# Nanobody replacements against a bacterial cold shock domain-containing protein

Target, a bacterial cold shock domain-containing protein: MSERLTGLVRWFSPRRGYGFIQLPEGEDVFVHFSEIRGDGFKTLYEGEEVEFSVKDAPKGLQAVDVVRLNIYAPPYEPES

Starting nanobody, numbered sequentially along the chain: EVQLVESGGGLVQAGGSLRLSCVASGIDVGTRTLAWYRQPPGNERDWVATITIKFALYADSVKGRFTVSRDNAKNTLYLQMNSLEPEDTATYYCWDQNTGIWGQGTLVTVSS

Predicted structure:
């Protein structure tokens, strides 16, 4: 699926390399560290909002291309 | 600059209620993903609740007892805490996901 969803990280274990994302409907989505976009050590913090796609897998829904939403304010353009 | 200032903490007996406030400046509360976290004495920080522009979700331990909300006119995030238990004793922090900024925290102590 190419549709993007947002959810909140329920938990993530950097040691185990996986976790779950909570959706507003109460469905959890499995996330493996390899799907987390970015460089360096990949982790997610409980309660943060992420954007991702979902695919069906034998054991249930899995997150694809997980993006941590920007945790820094975007640069503001001055109004003229 | 962006600032978050929590207030409303205090000592309360088990079964009681408190409402925490987080007054924001430098950001618009109505357009942000904001959260409450708490740190019990001597323990790690725990997630409590997050409110986005679309929905709010809660940790299982507080679901049904706590409600997160916001008042855009006052640029304030609230946490209504009902049916408090001794396990809810912690310093409560608000957090803005876009900036990564935390407030200073407000202490809640629940006595049995």
């Amino acid at each position: 699926m190419s549709e993007r969803l947002t959810g909140l990280v329920r938990w993530f274990s950097p040691r185990r390399g996986y976790g779950f994302i909570q959706l507003p409907e109460g469905e959890d989505v499995f996330v493996h560290f390899s799907e987390i976009r970015g460089d360096g050590f990949k982790t997610l913090y409980e309660g943060e909002e992420v954007e991702f796609s979902v695919k069906d897998a034998p054991k249930g829904l899995q997150a694809v291309d997980v993006v941590r939403l920007n945790i820094y304010a975007p640069p503001y353009e001055p109004e003229s | 600059e962006v600032q978050l200032v929590e207030s409303g903490g205090g000592l309360v007996q088990a079964g009681g209620s408190l409402r925490l406030s987080c007054v924001a400046s430098g950001i618009d509360v109505g357009t942000r993903t904001l959260a409450w976290y708490r740190q019990p004495p001597g323990n790690e920080r725990d997630w409590v609740a997050t409110i986005t522009i679309k929905f709010a979700l809660y940790a299982d331990s507080v679901k049904g007892r706590f409600t997160v909300s916001r008042d855009n006119a006052k640029n304030t995030l609230y946490l209504q805490m009902n049916s408090l238990e001794p396990e809810d004793t912690a310093t409560y922090y608000c957090w803005d996901q876009n900036t990564g900024i935390w407030g200073q925290g407000t202490l809640v102590t629940v006595s049995s």

All structures and binding effects here are computed, and none has been tested by experiment.

## Round 1: Thr33Trp

What happens when Thr33, in the binder's CDR1, becomes tryptophan?

Result: Predicted affinity decreases sharply. Thr33 forms a hydrogen bond with target Glu49, whereas the variant has no reliable binding pose. The large indole probably cannot reproduce the bond made by threonine's short, hydroxyl-bearing side chain.

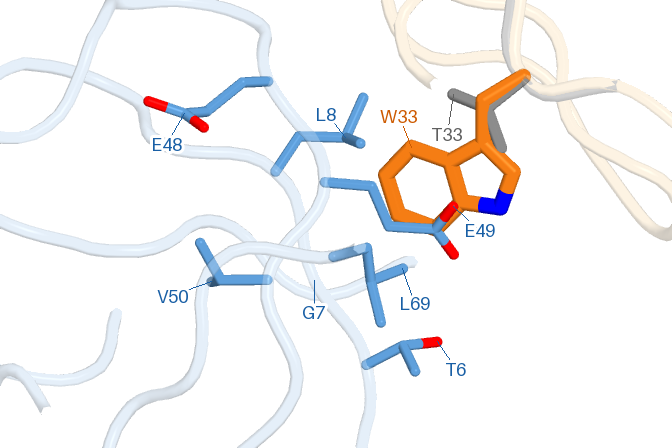
Thr33Trp laid onto the earlier pose near target Glu48 and Glu49, with the old side chain gray, the new one orange and target residues blue. Each close-up shows one of several predicted models, with close polar atoms joined by dashes; the text follows the consensus of the predictions, so the two can differ.

## Round 2: Asn98Gly

How does the design respond to glycine in place of Asn98 in CDR3?

Result: Computed binding is essentially unchanged, and Asn98 stays. It only brushes target Asn70, Ile71 and Tyr72, and glycine still grazes the first two. The salt bridge from binder Asp60 to target Arg10 also disappears, suggesting that neither feature contributes much.

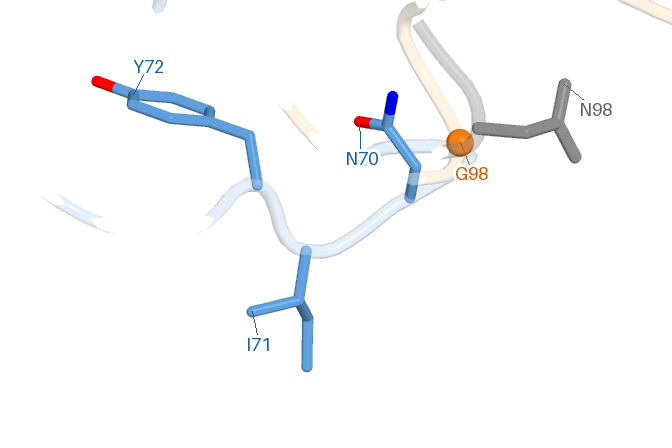
Asn98Gly with target Asn70, Ile71 and Tyr72.

## Round 3: Leu57Glu

What is the effect of replacing Leu57 in CDR2 with glutamate?

Result: The modelled interaction gets much weaker. Leu57 rests against target Leu8, Gln22 and Pro24, but the glutamate variant cannot be placed with confidence. Burying a charge against this largely nonpolar patch would likely cost hydration with little in return.

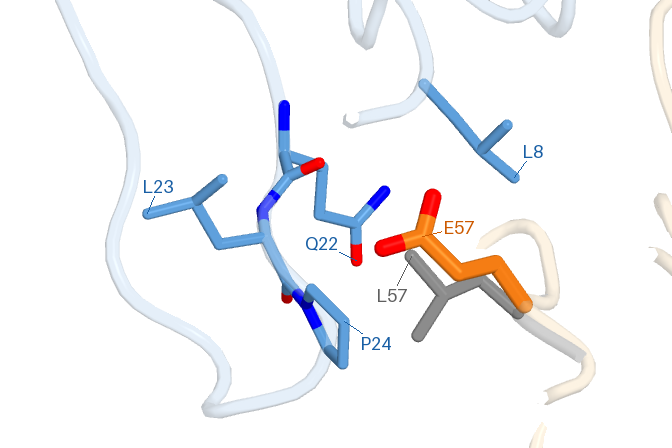
Leu57Glu laid onto the earlier pose beside target Leu8, Gln22 and Pro24.

## Round 4: Phe55Arg

How does arginine fare in place of Phe55 in CDR2?

Result: The variant scores far below the best design so far. The phenyl ring lies against target Leu8 and Pro24, and with arginine no dependable pose emerges. Although the target is acidic overall, these two residues are hydrophobic and probably make poor neighbors for a charged group.

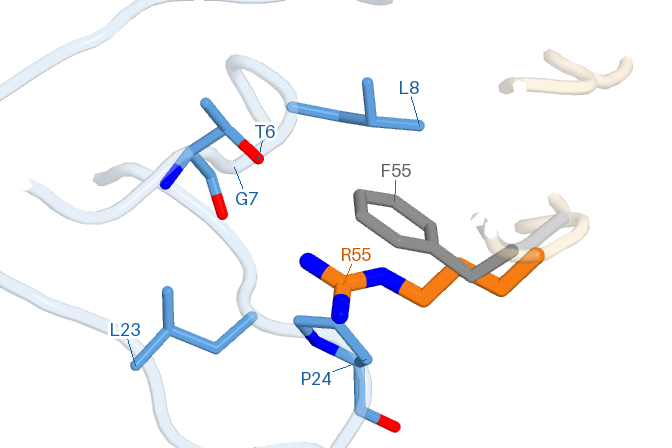
Phe55Arg laid onto the earlier pose near target Leu8 and Pro24.

## Round 5: Thr52Ile

What follows when Thr52 in CDR2 becomes isoleucine?

Result: The replacement is predicted to be highly damaging. Thr52 sits against target Glu49, and the variant's pose is uncertain. Isoleucine keeps the branched shape but is larger and has no hydroxyl, so either crowding or lost polarity beside the carboxylate could be responsible.

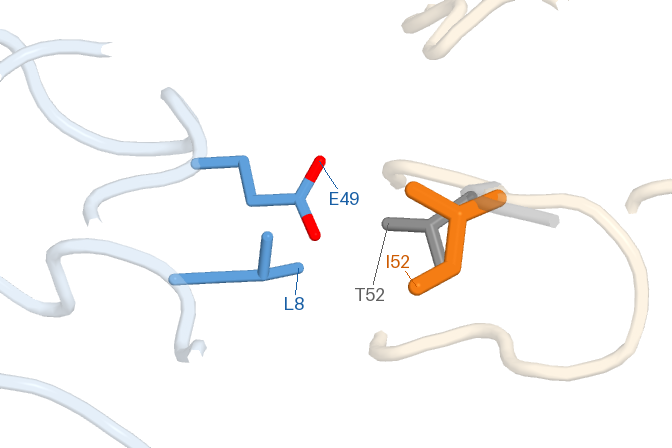
Thr52Ile laid onto the earlier pose with target Leu8 and Glu49.

## Round 6: Thr33Val

What does valine do at binder position 33?

Result: Computed binding goes down steeply, leaving no trustworthy pose. Valine is nearly the same size as threonine but has a methyl in place of the hydroxyl, so it cannot hydrogen-bond to target Glu49. Loss of that bond, more than bulk alone, could explain both this result and the tryptophan one.

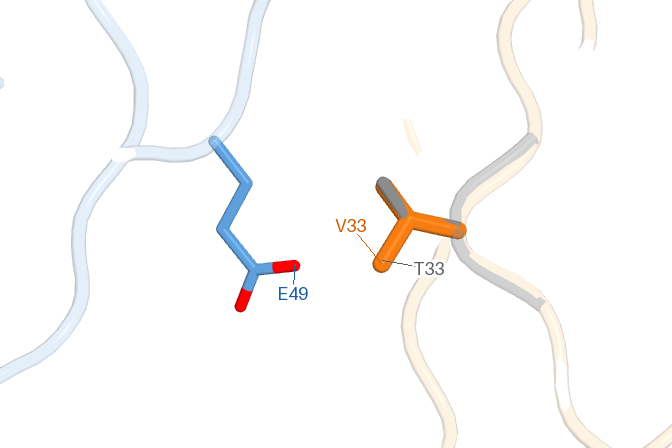
Thr33Val laid onto the earlier pose next to target Glu49.

## Round 7: Leu57His

How does histidine compare with leucine at binder position 57?

Result: Histidine scores far below leucine, and the complex is no longer modelled convincingly. A flat, polar ring is probably a poor substitute for leucine's fit against target Leu8, Gln22 and Pro24. Together with glutamate, it suggests that the site prefers a nonpolar side chain.

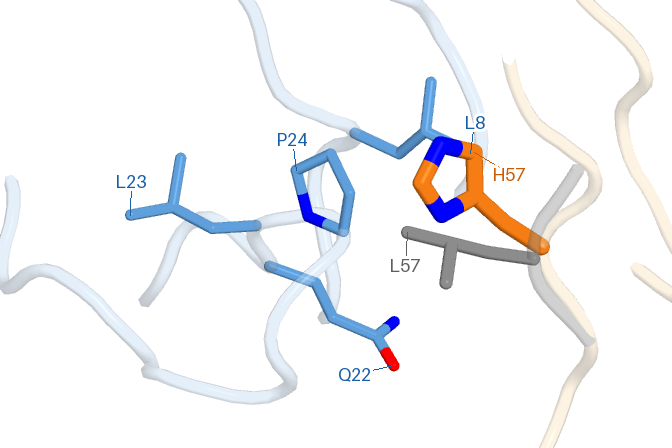
Leu57His laid onto the earlier pose beside target Leu8, Gln22 and Pro24.

## Round 8: Thr99Leu

What happens if Thr99 in CDR3 becomes leucine?

Result: The replacement is predicted to be tolerated but brings no gain, so it is not kept. Threonine skims target Ile71, Tyr72 and Ala73, and leucine just as lightly meets Asn70 and Tyr72. The added hydrophobic surface apparently finds little to bury.

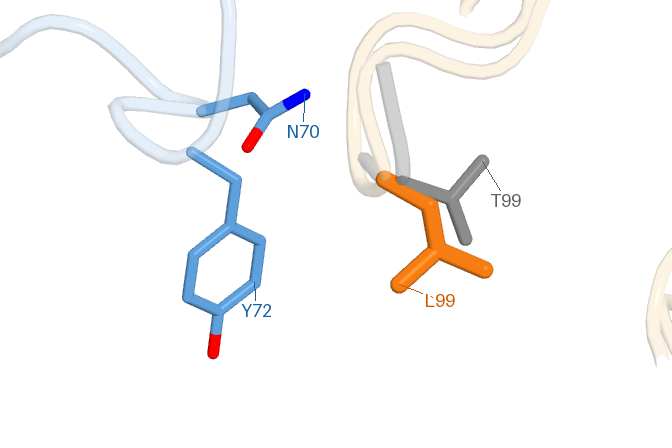
Thr99Leu near target Asn70 and Tyr72, with the old binder laid onto the new pose.

## Round 9: Thr52Glu, Trp95Leu and Thr99Ser

What is the combined effect of Thr52Glu in CDR2 with Trp95Leu and Thr99Ser in CDR3?

Result: Predicted affinity decreases greatly, and no credible pose remains. Beforehand, Thr52 contacts target Glu49, Trp95 lies against Glu48, and Thr99 is peripheral. The new glutamate may repel Glu49, and leucine offers less surface than tryptophan, but the loss cannot be assigned to any one replacement.

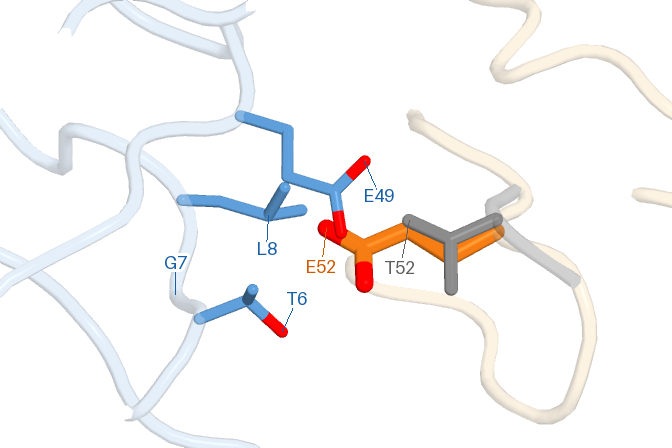
Thr52Glu, one of this round's replacements, laid onto the earlier pose near target Leu8 and Glu49.

## Round 10: Thr50Leu

How does the design respond when Thr50 in CDR2 becomes leucine?

Result: The modelled interaction becomes far weaker, with the binder's placement left in doubt. Thr50 both touches target Leu8 and hydrogen-bonds to the backbone of Gly47. Leucine might suit the first role, but its side chain cannot make the bond and may be too large for so close an approach.

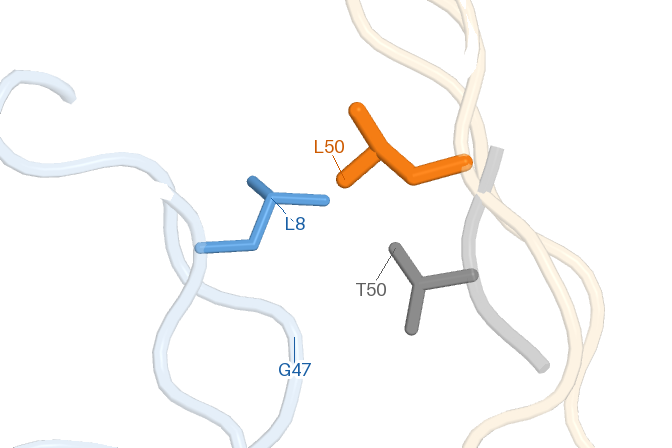
Thr50Leu with target Leu8 and Gly47.

## Round 11: Gln97Glu

What does exchanging Gln97 in CDR3 for glutamate do?

Result: Computed binding drops a long way. Gln97 lies along target Glu48 and Glu49 and hydrogen-bonds to the Glu49 backbone, while the variant has no well-defined pose. Glutamate preserves the shape but removes the amide donor and brings negative charge to two acidic residues, either of which could explain the loss.

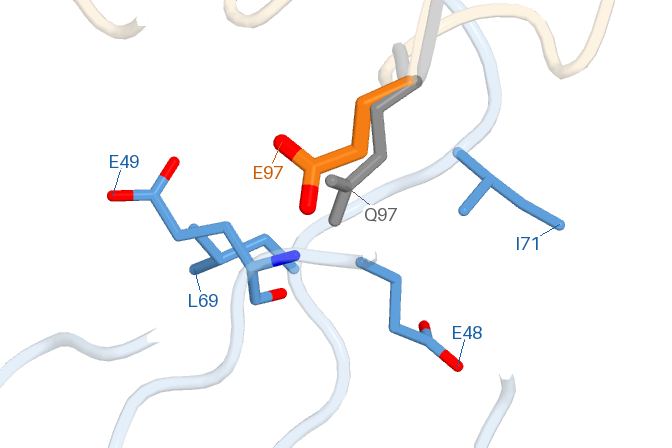
Gln97Glu laid onto the earlier pose beside target Glu48 and Glu49.

## Round 12: Thr33Tyr

How does tyrosine fare at binder position 33?

Result: This variant scores far below the best design so far, which is still the starting nanobody, and it yields no reliable pose. Tyrosine has a hydroxyl, but carries it much farther from the backbone. The bond to target Glu49 seems to need threonine's short reach as well as its chemistry.

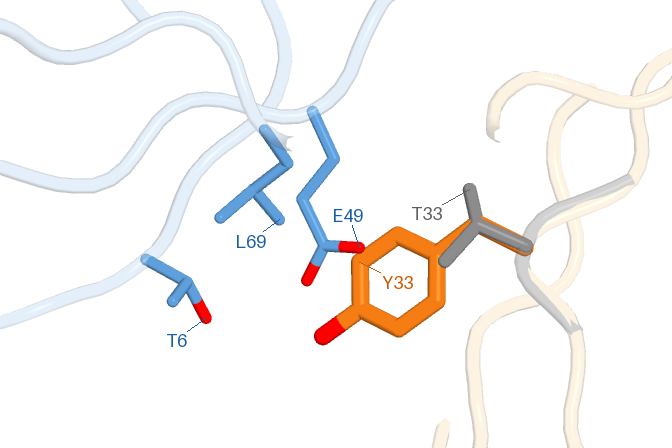
Thr33Tyr laid onto the earlier pose near target Thr6, Glu49 and Leu69.

## Round 13: Lys54Leu

What is the effect of replacing Lys54 in CDR2 with leucine?

Result: Predicted affinity increases, and Leu54 is carried forward. Lysine has no consistent target contact, whereas leucine settles against target Pro24.

The surrounding contacts shift too. Binder Thr33, Thr52 and Phe55 gain packing against target Glu49, Leu8 and Gly7, respectively. Binder Tyr37 loses its hydrogen bond to the target's Glu46 backbone, Leu57 leaves Pro24, and Gln97 leaves Glu48. The benefit may therefore come from this wider adjustment as much as from the leucine contact.

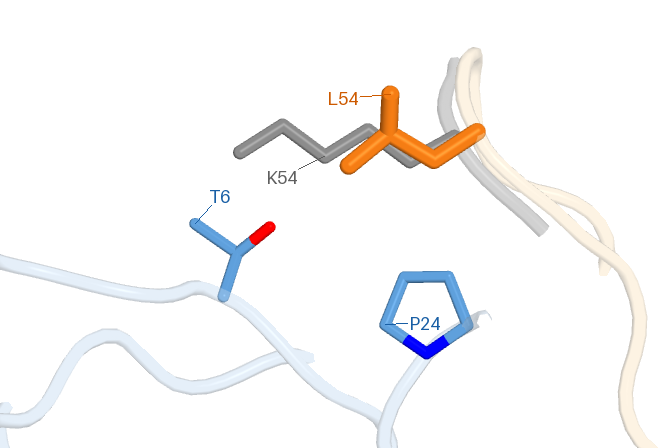
Lys54Leu near target Thr6 and Pro24, with the old binder laid onto the new pose.

## Round 14: Phe55Met

What happens when binder Phe55 becomes methionine?

Result: The modelled interaction gets stronger, so Met55 joins Leu54 in the best design so far. In this background, phenylalanine and methionine both contact target Gly7, Leu8, Gln22, Leu23 and Pro24. Flexible, uncharged methionine may fit the patch more comfortably, though the contacts alone do not explain the gain. It comes despite the loss of binder Asp60's salt bridge to target Arg10 and binder Gln97's bond to the Glu49 backbone.

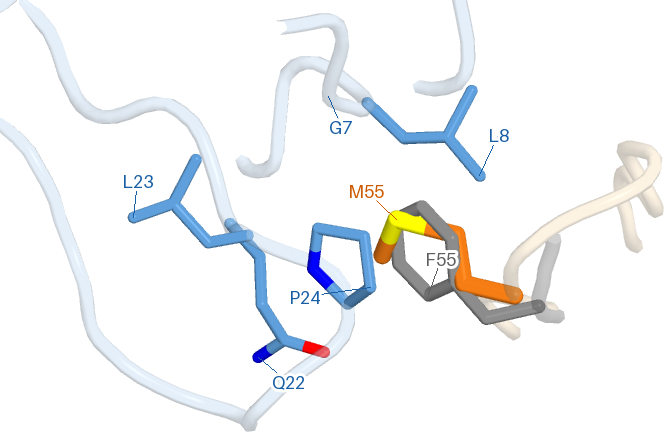
Phe55Met with target Gly7, Leu8, Gln22, Leu23 and Pro24.

## Round 15: Asp28Thr

How does threonine compare with Asp28 in CDR1?

Result: Computed binding holds about level, and Asp28 remains. Neither side chain makes a lasting contact with the target. Removing a negative charge seems to matter little away from the interface, even with an acidic partner.

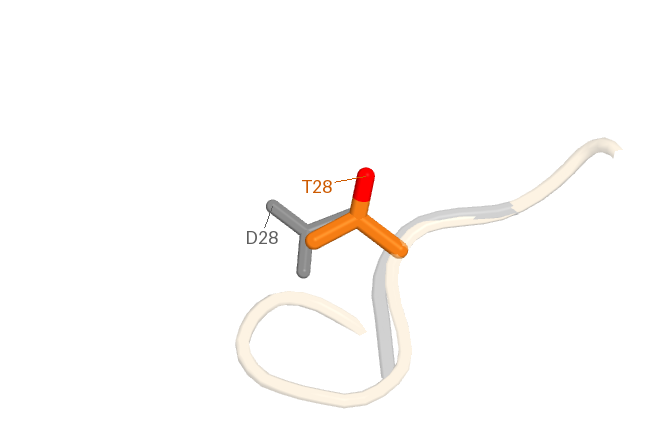
Asp28Thr, with no target residue close enough to be drawn.

## Round 16: Ala56Val, Trp95Tyr and Thr99Leu

What follows from combining Ala56Val in CDR2 with Trp95Tyr and Thr99Leu in CDR3?

Result: The combination is predicted to be advantageous, and all three replacements are kept. Trp95, which by now rests against target Asn70, gives way to a tyrosine that hydrogen-bonds to it. Position 56 only grazes target Leu8 before and after, and position 99 trades a faint contact with Tyr72 for one with Ile71.

Binder Gln97 also rearranges, gaining bonds to the target's Gly47 and Glu49 backbones and packing against Glu48, while giving up its bond to the Glu49 side chain and its contact with Leu69. The new hydrogen bonds plausibly help, and Thr99Leu alone was neutral earlier, but no single replacement can be credited.

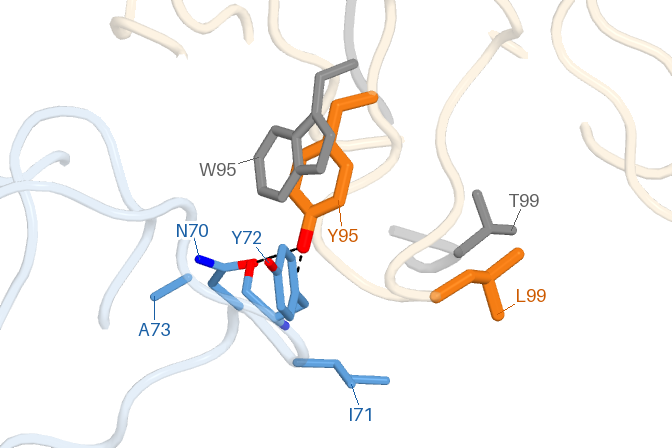
Trp95Tyr and Thr99Leu with target Asn70, Ile71, Tyr72 and Ala73.

## Round 17: Leu54Lys

What does returning binder position 54 to lysine do now?

Result: The variant scores about the same as the best design so far, and Leu54 stays. Lysine now lies against target Pro24 just as leucine does, presumably using the hydrocarbon part of its side chain. Leucine's advantage in round 13 thus appears to depend on the rest of the design.

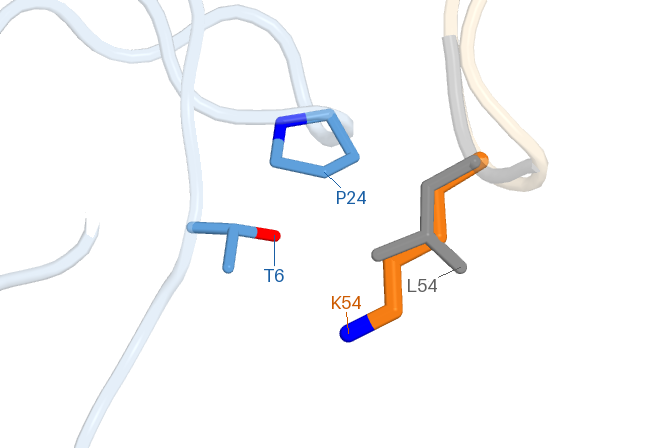
Leu54Lys near target Thr6 and Pro24.

## Round 18: Leu54Pro

How does proline fare at binder position 54?

Result: Predicted affinity decreases markedly. Proline still contacts target Pro24, while binder Tyr95 loses its hydrogen bond to target Asn70 and Gln97 gains one. These changes do not readily explain so large a loss. Unlike leucine and lysine, proline restricts the backbone and lacks an amide hydrogen, so it may strain CDR2.

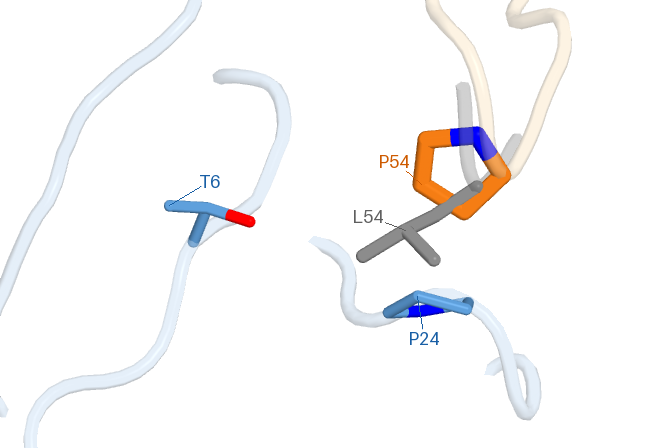
Leu54Pro near target Thr6 and Pro24.

## Round 19: Thr33Tyr

What is the effect of tyrosine at binder position 33 in the current background?

Result: Computed binding goes down heavily, as in round 12, and the pose is again unresolved. Thr33 now both hydrogen-bonds to target Glu49 and presses against it. The replacements made elsewhere do not appear to relax the need for a small hydroxyl-bearing residue here.

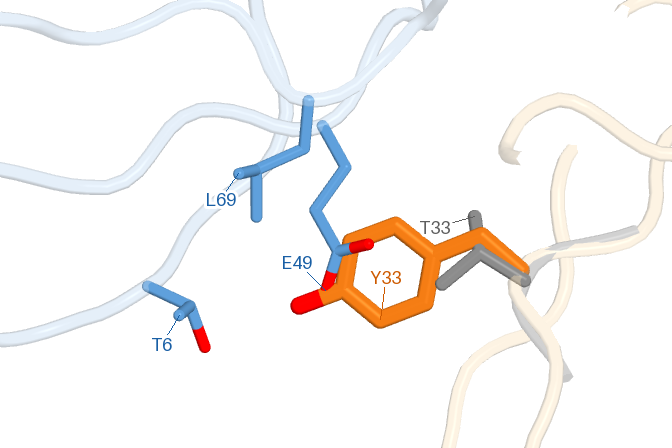
Thr33Tyr laid onto the preceding best design's pose near target Thr6, Glu49 and Leu69.

## The final design

The best design overall comes from round 16 and carries Lys54Leu, Phe55Met, Ala56Val, Trp95Tyr and Thr99Leu. It scores far above the starting nanobody, and its interface is predicted with confidence.

Final sequence: EVQLVESGGGLVQAGGSLRLSCVASGIDVGTRTLAWYRQPPGNERDWVATITILMVLYADSVKGRFTVSRDNAKNTLYLQMNSLEPEDTATYYCYDQNLGIWGQGTLVTVSS

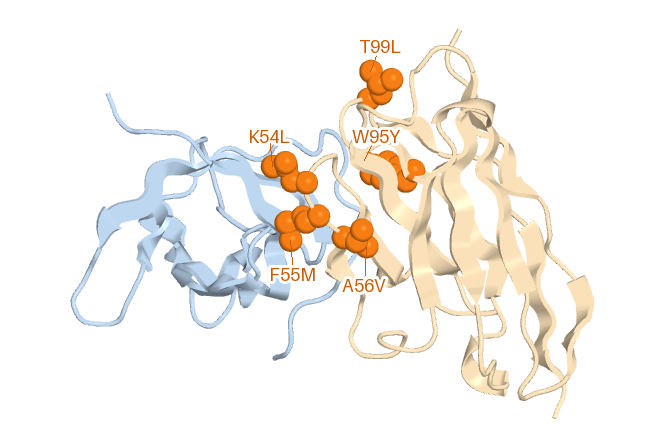
The whole final complex, with the target pale blue, the binder pale orange and side chains that differ from the start shown as orange spheres.

## What this target wants from a binder

The predictions favor nonpolar side chains over the target's Leu8 and Pro24 patch. Binder Met55 covers Leu8, Gln22, Leu23 and Pro24, while Leu57 meets Leu8 and Arg10. Position 54 reaches Pro24 and, in the final background, accepts leucine or lysine.

Along the target's Glu46 to Glu49 stretch, they favor precisely placed, neutral hydrogen bonding. Binder Thr33 bonds to Glu49, Thr50 to the Gly47 backbone, and Gln97 to the Gly47 and Glu49 backbones. Nearby, Thr52 rests on target Leu8, and framework Trp47 on Glu46 and Gly47.

CDR3 also engages target Leu69 to Ile71. Tyr95 bonds to Asn70, Gln97 pairs backbone to backbone with Ile71, and Asn98 bonds to the Leu69 backbone, although the individual value of these contacts is not established. Binder positions 28, 98 and 99 tolerate the single replacements tried, and the Asp60 salt bridge appears dispensable.

The predictions argue against larger or nonpolar substitutes for the threonines at 33, 50 and 52, negative charge at 97, arginine at 55, glutamate or histidine at 57, and proline at 54.